Reading an antibody interface with LepA

A lysine on a target helix, met by both aromatic rings and acidic side chains from the antibody, marks this site on the GTP-binding protein LepA from Bacteroidota. Nothing here is assayed; every structure and every effect on binding is a model's prediction.

Target: MTTYIAQFTAKHQILQVEQNSIFIWRQESGAIDTSLLEDKIKRESALHFYELVAGEDYDINQEDILVTIEKTQAFSG

Starting antibody Fv: VH: QVQLVQSGAEVKKPGASVKVSCKASGYTFTKFDIHWVRQAPGQGLEWMGYIKPKNGRTKYNEKFKGKATMTSDTSASTAYMELSSLRSDDTAVYYCARGVRLFSLSLGYWGQGTTVTVSS VL: DIVMTQSPSTLSASVGDRVTITCKASQSIFDDLAWYQQKPGKAPKLLISDATTLQSGVPSRFSGSGSGTEFTLTISSLQPDDFATYFCQQSFYDPLTFGQGTKLEIK

Predicted structure:
């Protein structure tokens, strides 16, 4: 098991709000499935955007979120 | 407080259909998916799929496509699951469930279960 | 489908024991793992979400650990109320899949 860090930008295409953060996960050393990683990050970002717009009665739809993985790196412990 | 209340036990013959209801209360029904999970006697849990009450969209476990049909009635805060062409191996307890929080697939709230028995 | 393999299938233990149940995923599921407790005739009860997050109302003697492919549920000091069947569940891949269960019995 290796710890990985992804720097990402998530942008809600309609609300035009952005999250710049990191995502940390563990997997066996090897190739990173970027498509699956983006889907995981979209789910996390949807909650972030929902909390950001709490009280506005706006429905957050994951399909409106674009994730860009800026950089990935392995962190050996 | 979040509550999911299911319809009562059903006894059916092979070839029949059954429709199980799951009435939700204590939260905004359209904000959360309703999942269905089955448990055959003495067996583990199988995820069948979910429905999004907001728009009626569904996702089915491929194993249950053609067997199960999930619907909802937002005015009644009720989700439904219909099983068609029943066979004896459809005998199980069927649960409805909701995620513990928004966008979660960890099932924090469960109905009491509906036993469906299929026998000749 | 992602196979979730629990071990042991049955565990006999005494009140006061420390017990550990292991769940292995056939592929990495990140931390998208939940633990459930189920007693006969009852719906499953969510104990732990996201591998490590203890749910409200669940005793602190329960804890979860792991990420990727290997996860554990630990009960630090077993109580009479803890004799039940335990299931892990992954939620990263479609379809959602459960482990086969671990039955925790009184020794």
């Amino acid at each position: 098991m290796t710890t990985y860090i992804a720097q990402f930008t998530a942008k809600h295409q309609i609300l035009q709000v952005e999250q710049n953060s990191i995502f940390i996960w563990r997997q066996e050393s090897g190739a990173i499935d970027t498509s699956l990683l983006e889907d995981k990050i979209k789910r996390e970002s949807a909650l972030h955007f929902y909390e950001l717009v709490a009280g506005e009665d706006y429905d957050i739809n994951q399909e409106d979120i674009l994730v860009t993985i800026e950089k990935t790196q392995a962190f050996s412990g | 407080q979040v509550q999911l209340v299911q319809s009562g036990a059903e006894v059916k013959k092979p070839g029949a259909s059954v429709k199980v209801s799951c009435k939700a209360s204590g939260y905004t029904f359209t904000k959360f998916d309703i999942h269905w999970v089955r448990q055959a006697p003495g067996q583990g849990l199988e995820w069948m799929g979910y429905i999004k009450p907001k728009n009626g969209r569904t996702k089915y476990n491929e194993k249950f496509k053609g067997k199960a049909t999930m619907t909802s009635d937002t005015s009644a805060s009720t989700a439904y699951m219909e099983l068609s062409s029943l066979r004896s191996d459809d005998t199980a307890v069927y649960y409805c469930a909701r995620g513990v929080r928004l966008f979660s697939l960890s099932l924090g709230y469960w109905g009491q279960g509906t036993t469906v028995t299929v026998s000749s | 489908d992602i196979v979730m393999t629990q071990s042991p299938s049955t565990l006999s233990a005494s009140v006061g024991d420390r017990v550990t149940i292991t769940c292995k995923a056939s592929q990495s599921i990140f931390d998208d793992l939940a633990w459930y407790q189920q007693k006969p005739g009852k719906a499953p009860k969510l104990l732990i979400s996201d591998a490590t997050t203890l749910q409200s109302g669940v005793p602190s003697r329960f804890s979860g650990s792991g990420s990727g492919t290997e996860f554990t549920l630990t009960i630090s000091s077993l109580q009479p109320d803890d004799f039940a069947t335990y299931f892990c569940q992954q939620s990263f891949y479609d379809p959602l899949t459960f482990g086969q269960g671990t039955k925790l019995e009184i020794k």

Numbering is sequential along each chain. Antibody residues are labelled heavy or light, and unlabelled residues belong to the target. Each step is compared with the working design, the best so far.

Q: Light phenylalanine 30 packs against Trp25, Leu37 and Lys40, and light phenylalanine 92 against Leu36 and Lys40. What's the verdict on changing them to histidine and tyrosine, respectively?

A: Unfavourable, with weaker predicted binding. No reliable pose emerges. Added polarity may suit these greasy contacts poorly, but neither replacement can be singled out.

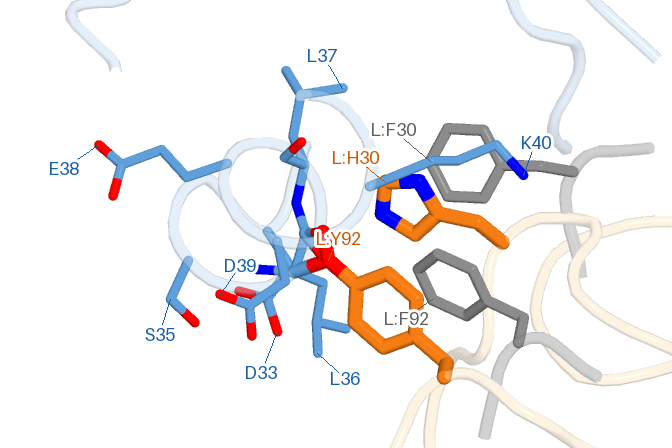
Light phenylalanine 30 to histidine and light phenylalanine 92 to tyrosine near Leu36, Leu37 and Lys40, with old side chains gray, new ones orange and target residues blue. Each close-up shows one of several predicted models, with close polar atoms joined by dashes; the text follows the consensus of the predictions, so the two can differ.

Q: Heavy Arg101 has no steady contact, while light Phe30 lies against Trp25, Leu37 and Lys40. What is the expected affinity change for heavy arginine 101 to threonine with light phenylalanine 30 to valine?

A: A decrease. The model cannot place this variant with confidence. Valine may be too small to stand in for the ring, though the heavy replacement could contribute.

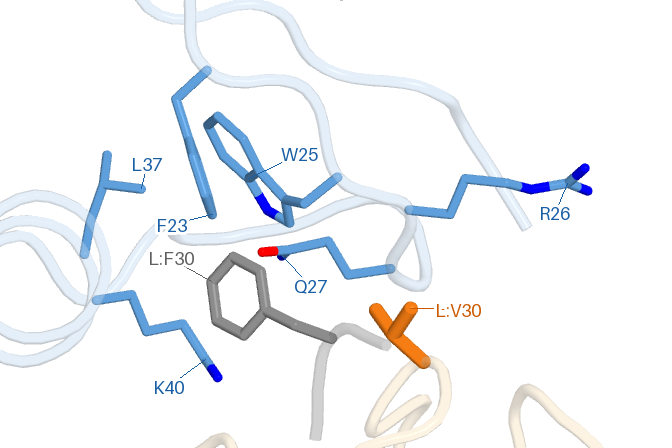
Light phenylalanine 30 to valine near Trp25, Leu37 and Lys40.

Q: Is light phenylalanine 92 to leucine, where the ring meets Leu36 and Lys40, harmful or helpful?

A: Neither, the model suggests, so the working design stands. Leucine only grazes Leu36, Lys40 and Arg43, implying that the ring's packing is dispensable.

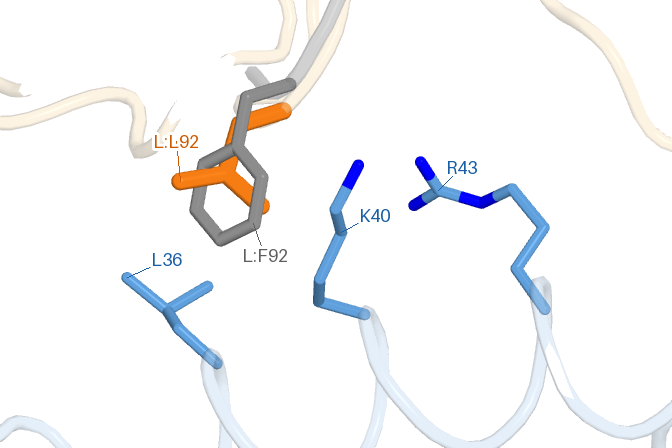
Light phenylalanine 92 to leucine beside Leu36, Lys40 and Arg43.

Q: Light Ser28 has no steady partner, and light Phe92 rests on Leu36 and Lys40. What's the verdict on light serine 28 to isoleucine with light phenylalanine 92 to valine?

A: Favourable: predicted binding improves greatly, and both carry forward. Isoleucine packs against Gln27, valine brushes Lys40 and Arg43, and light Asp31 loses its salt bridge to Lys40. These modest contacts do not explain so large a gain.

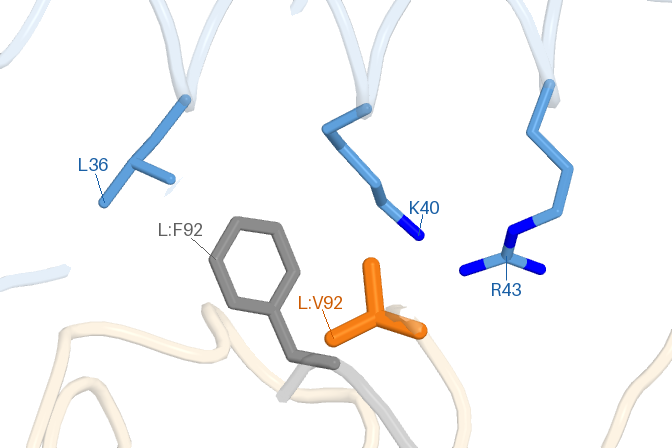
Light phenylalanine 92 to valine beside Leu36, Lys40 and Arg43.

Q: Light Phe30 now touches Phe23, Trp25, Leu36, Leu37 and Lys40, and light Asp32 forms a salt bridge with Lys40. How should affinity respond to light phenylalanine 30 to valine with light aspartate 32 to proline?

A: A large decrease is predicted, with no dependable pose. The pair removes a ring and a charge, and proline may also distort the CDR-L1 loop.

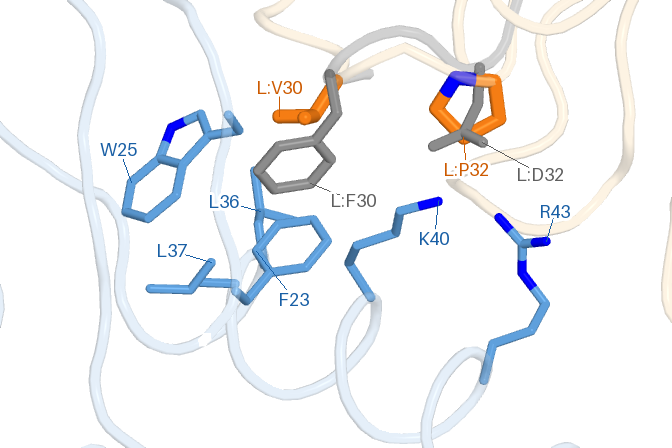
Light phenylalanine 30 to valine and light aspartate 32 to proline, overlaid on the earlier pose near Trp25, Lys40 and Arg43.

Q: Light Ser91 lacks a steady contact, while light Tyr93 packs against Leu36 and hydrogen-bonds to its backbone. Is light serine 91 to alanine with light tyrosine 93 to threonine harmful or helpful?

A: Helpful, by prediction, and both join the working design. Threonine still touches Leu36 and hydrogen-bonds to Asp39. The backbones of light Ala91 and light Val92 bond to Arg43, and that valine reaches Leu36. Smaller side chains may let CDR-L3 settle closer to the helix.

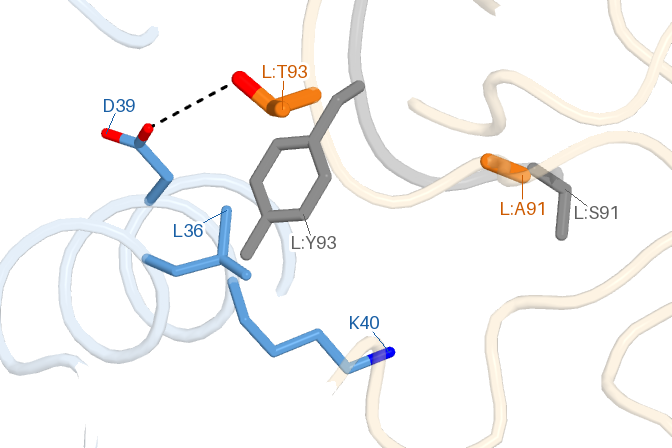
Light serine 91 to alanine and light tyrosine 93 to threonine near Leu36, Asp39 and Lys40.

Q: Heavy Asn55 hydrogen-bonds to Asp59, and the light Ala91 backbone to Arg43. What's the verdict on heavy asparagine 55 to methionine with light alanine 91 to tyrosine?

A: Unfavourable, with weaker modelled binding. Methionine scarcely reaches Asp59, while tyrosine keeps the backbone bond. Added bulk at either position could be responsible.

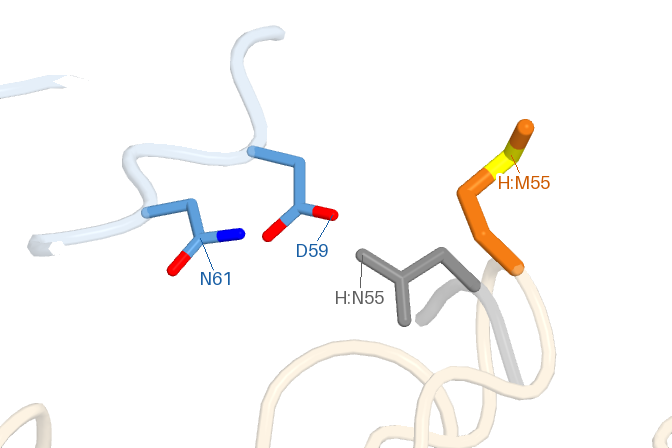
Heavy asparagine 55 to methionine near Asp59 and Asn61.

Q: Heavy Arg57 forms a salt bridge with Glu63. Heavy Phe103 nestles among Ala46, Leu47, Tyr50 and Ile60, its backbone bonded to Arg43. What affinity change is expected for heavy arginine 57 to glutamine with heavy phenylalanine 103 to aspartate?

A: A large decrease. Glutamine still hydrogen-bonds to Glu63, but aspartate touches only Arg43. Vacating the hydrophobic patch is the likelier cost, although it is not tested alone.

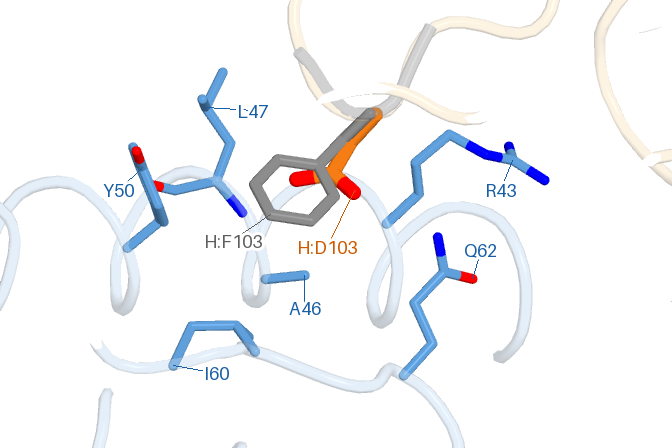
Heavy phenylalanine 103 to aspartate near Arg43, Ala46, Leu47, Tyr50 and Ile60.

Q: Heavy Lys31 hydrogen-bonds to Tyr50 and touches Glu56, while the light Ala91 backbone holds Arg43. Is heavy lysine 31 to tyrosine with light alanine 91 to glutamine harmful or helpful?

A: Very harmful, the model suggests. Tyrosine bonds to Asp57 instead, and glutamine retains the backbone bond. Losing a positive charge near acidic residues may hurt, as may crowding in CDR-L3.

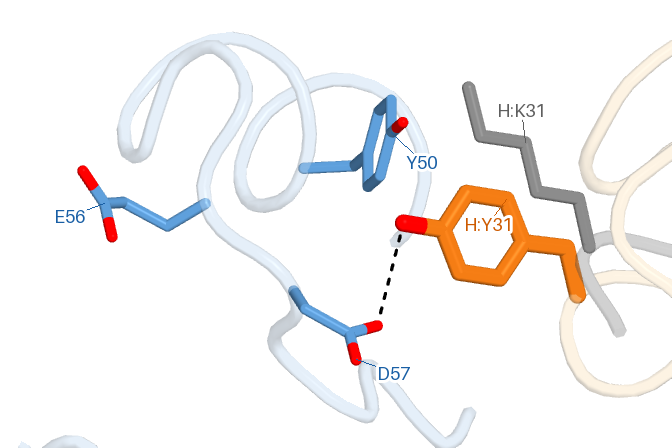
Heavy lysine 31 to tyrosine near Tyr50, Glu56 and Asp57.

Q: Heavy Arg57 pairs with Glu63, and light Ile28 leans on Gln27. What's the verdict on heavy arginine 57 to asparagine with light isoleucine 28 to phenylalanine?

A: Neutral. Predicted binding is about unchanged, and neither is kept. Asparagine hydrogen-bonds to Glu63, while phenylalanine covers Trp25, Gln27 and Ile32. Extra packing may offset the lost salt bridge, or both may matter little.

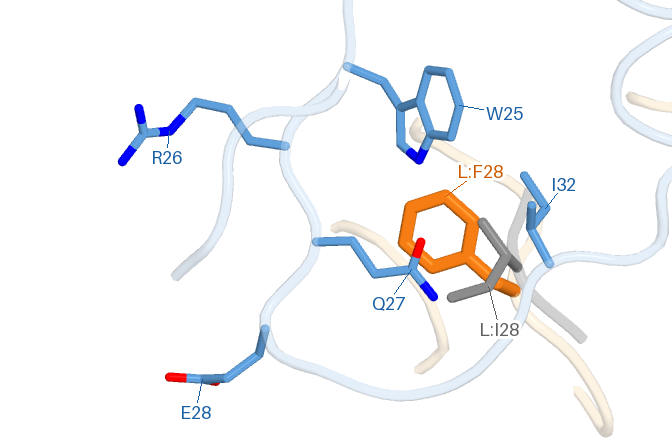
Light isoleucine 28 to phenylalanine near Trp25, Gln27 and Ile32.

Q: Heavy Ser104 has no steady partner, while light Asp32 forms salt bridges with Lys40 and Arg43. What affinity change is expected for heavy serine 104 to histidine with light aspartate 32 to asparagine?

A: None to speak of, so neither stays. Histidine finds no partner either, and asparagine packs against Lys40 and hydrogen-bonds to it. A neutral polar group may suffice there.

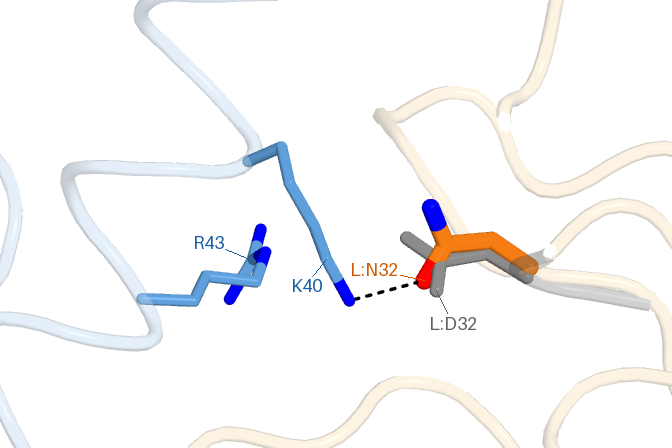
Light aspartate 32 to asparagine beside Lys40 and Arg43.

Q: Light Ile28 packs against Gln27. Is light isoleucine 28 to serine, the starting residue, harmful or helpful?

A: Helpful, by prediction, and it carries forward. Serine touches target Gln27 and hydrogen-bonds to it, plausibly suiting that amide better. Light Gln27 gains a bond to Asp33, and light Asp31 regains its salt bridge to Lys40. This suggests that light Val92 drives the earlier paired gain.

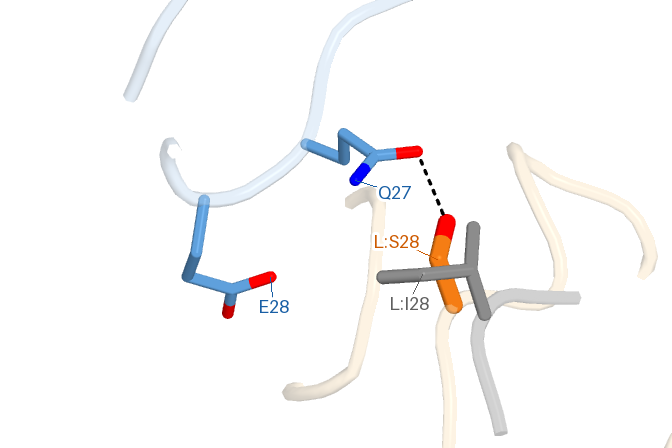
Light isoleucine 28 to serine near target Gln27 and Glu28.

Q: Light Ile29 makes no steady target contact. What's the verdict on light isoleucine 29 to valine?

A: Neutral. Modelled binding is about the same, and isoleucine stays. Valine also makes no steady contact, and the loop probably tolerates the trim.

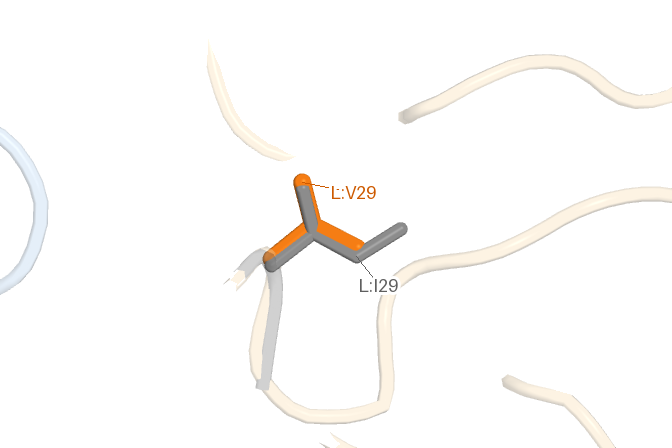
Light isoleucine 29 to valine, with no target residue close enough to draw.

Q: Heavy Asn55 now just brushes Asn61, while light Phe30 lies among Trp25, Leu36, Leu37 and Lys40. How should affinity respond to heavy asparagine 55 to phenylalanine with light phenylalanine 30 to arginine?

A: A large decrease is predicted. The new phenylalanine rests on Asp59. Arginine keeps Trp25 and Lys40 but loses the leucines, and the light chain's polar links to Gln27 and Asp33 disappear. A positive charge probably fits poorly in a greasy patch beside Lys40, though the heavy replacement may share the blame.

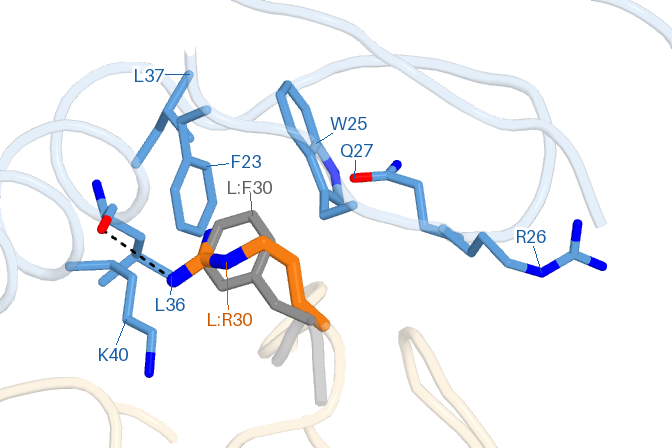
Light phenylalanine 30 to arginine near Trp25, Leu36, Leu37 and Lys40.

Q: Heavy Asn55 grazes Asn61, and heavy Leu102 packs against Tyr50. Is heavy asparagine 55 to phenylalanine with heavy leucine 102 to threonine harmful or helpful?

A: Harmful, the model suggests. Phenylalanine again meets Asp59, while threonine leaves Tyr50 and hardly reaches Leu47. Lost hydrophobic packing or a ring against an acidic loop could each explain it.

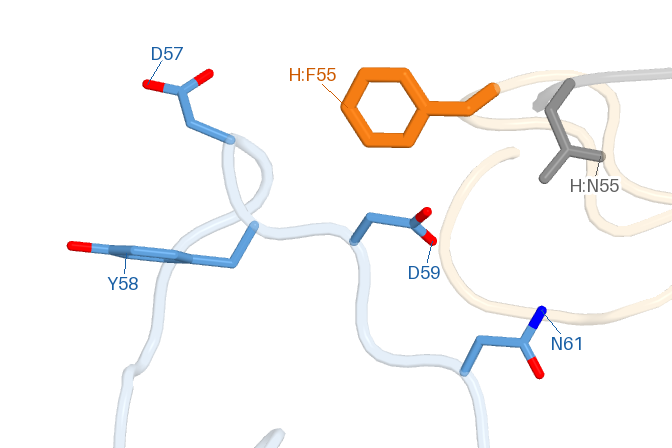
Heavy asparagine 55 to phenylalanine near Asp59 and Asn61.

The best design overall carries light serine 91 to alanine, light phenylalanine 92 to valine and light tyrosine 93 to threonine, and is predicted to bind far better than the start.

Its sequence: VH: QVQLVQSGAEVKKPGASVKVSCKASGYTFTKFDIHWVRQAPGQGLEWMGYIKPKNGRTKYNEKFKGKATMTSDTSASTAYMELSSLRSDDTAVYYCARGVRLFSLSLGYWGQGTTVTVSS VL: DIVMTQSPSTLSASVGDRVTITCKASQSIFDDLAWYQQKPGKAPKLLISDATTLQSGVPSRFSGSGSGTEFTLTISSLQPDDFATYFCQQAVTDPLTFGQGTKLEIK

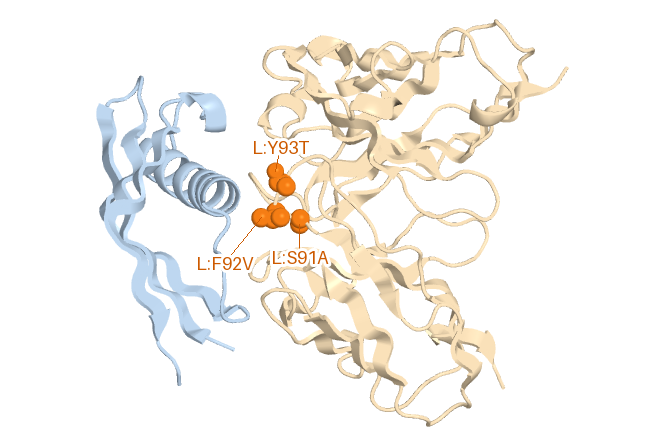
The final complex, with the target pale blue, the antibody pale orange and side chains that differ from the start as orange spheres.

The predictions favour hydrophobic anchors on both chains: light Phe30 against Trp25, Leu36 and Leu37, and heavy Phe103 with heavy Leu102 around Tyr50. They favour compact residues at light 91 to 93, where the backbone can reach Arg43, and serine over isoleucine at light 28. Aspartate or asparagine at light 32 suits Lys40, and heavy Lys31 appears worth keeping.

On the less certain evidence of paired replacements, they disfavour small or polar substitutes for the anchors, especially charged ones, as well as proline at light 32 and bulky side chains at light 91 or heavy 55.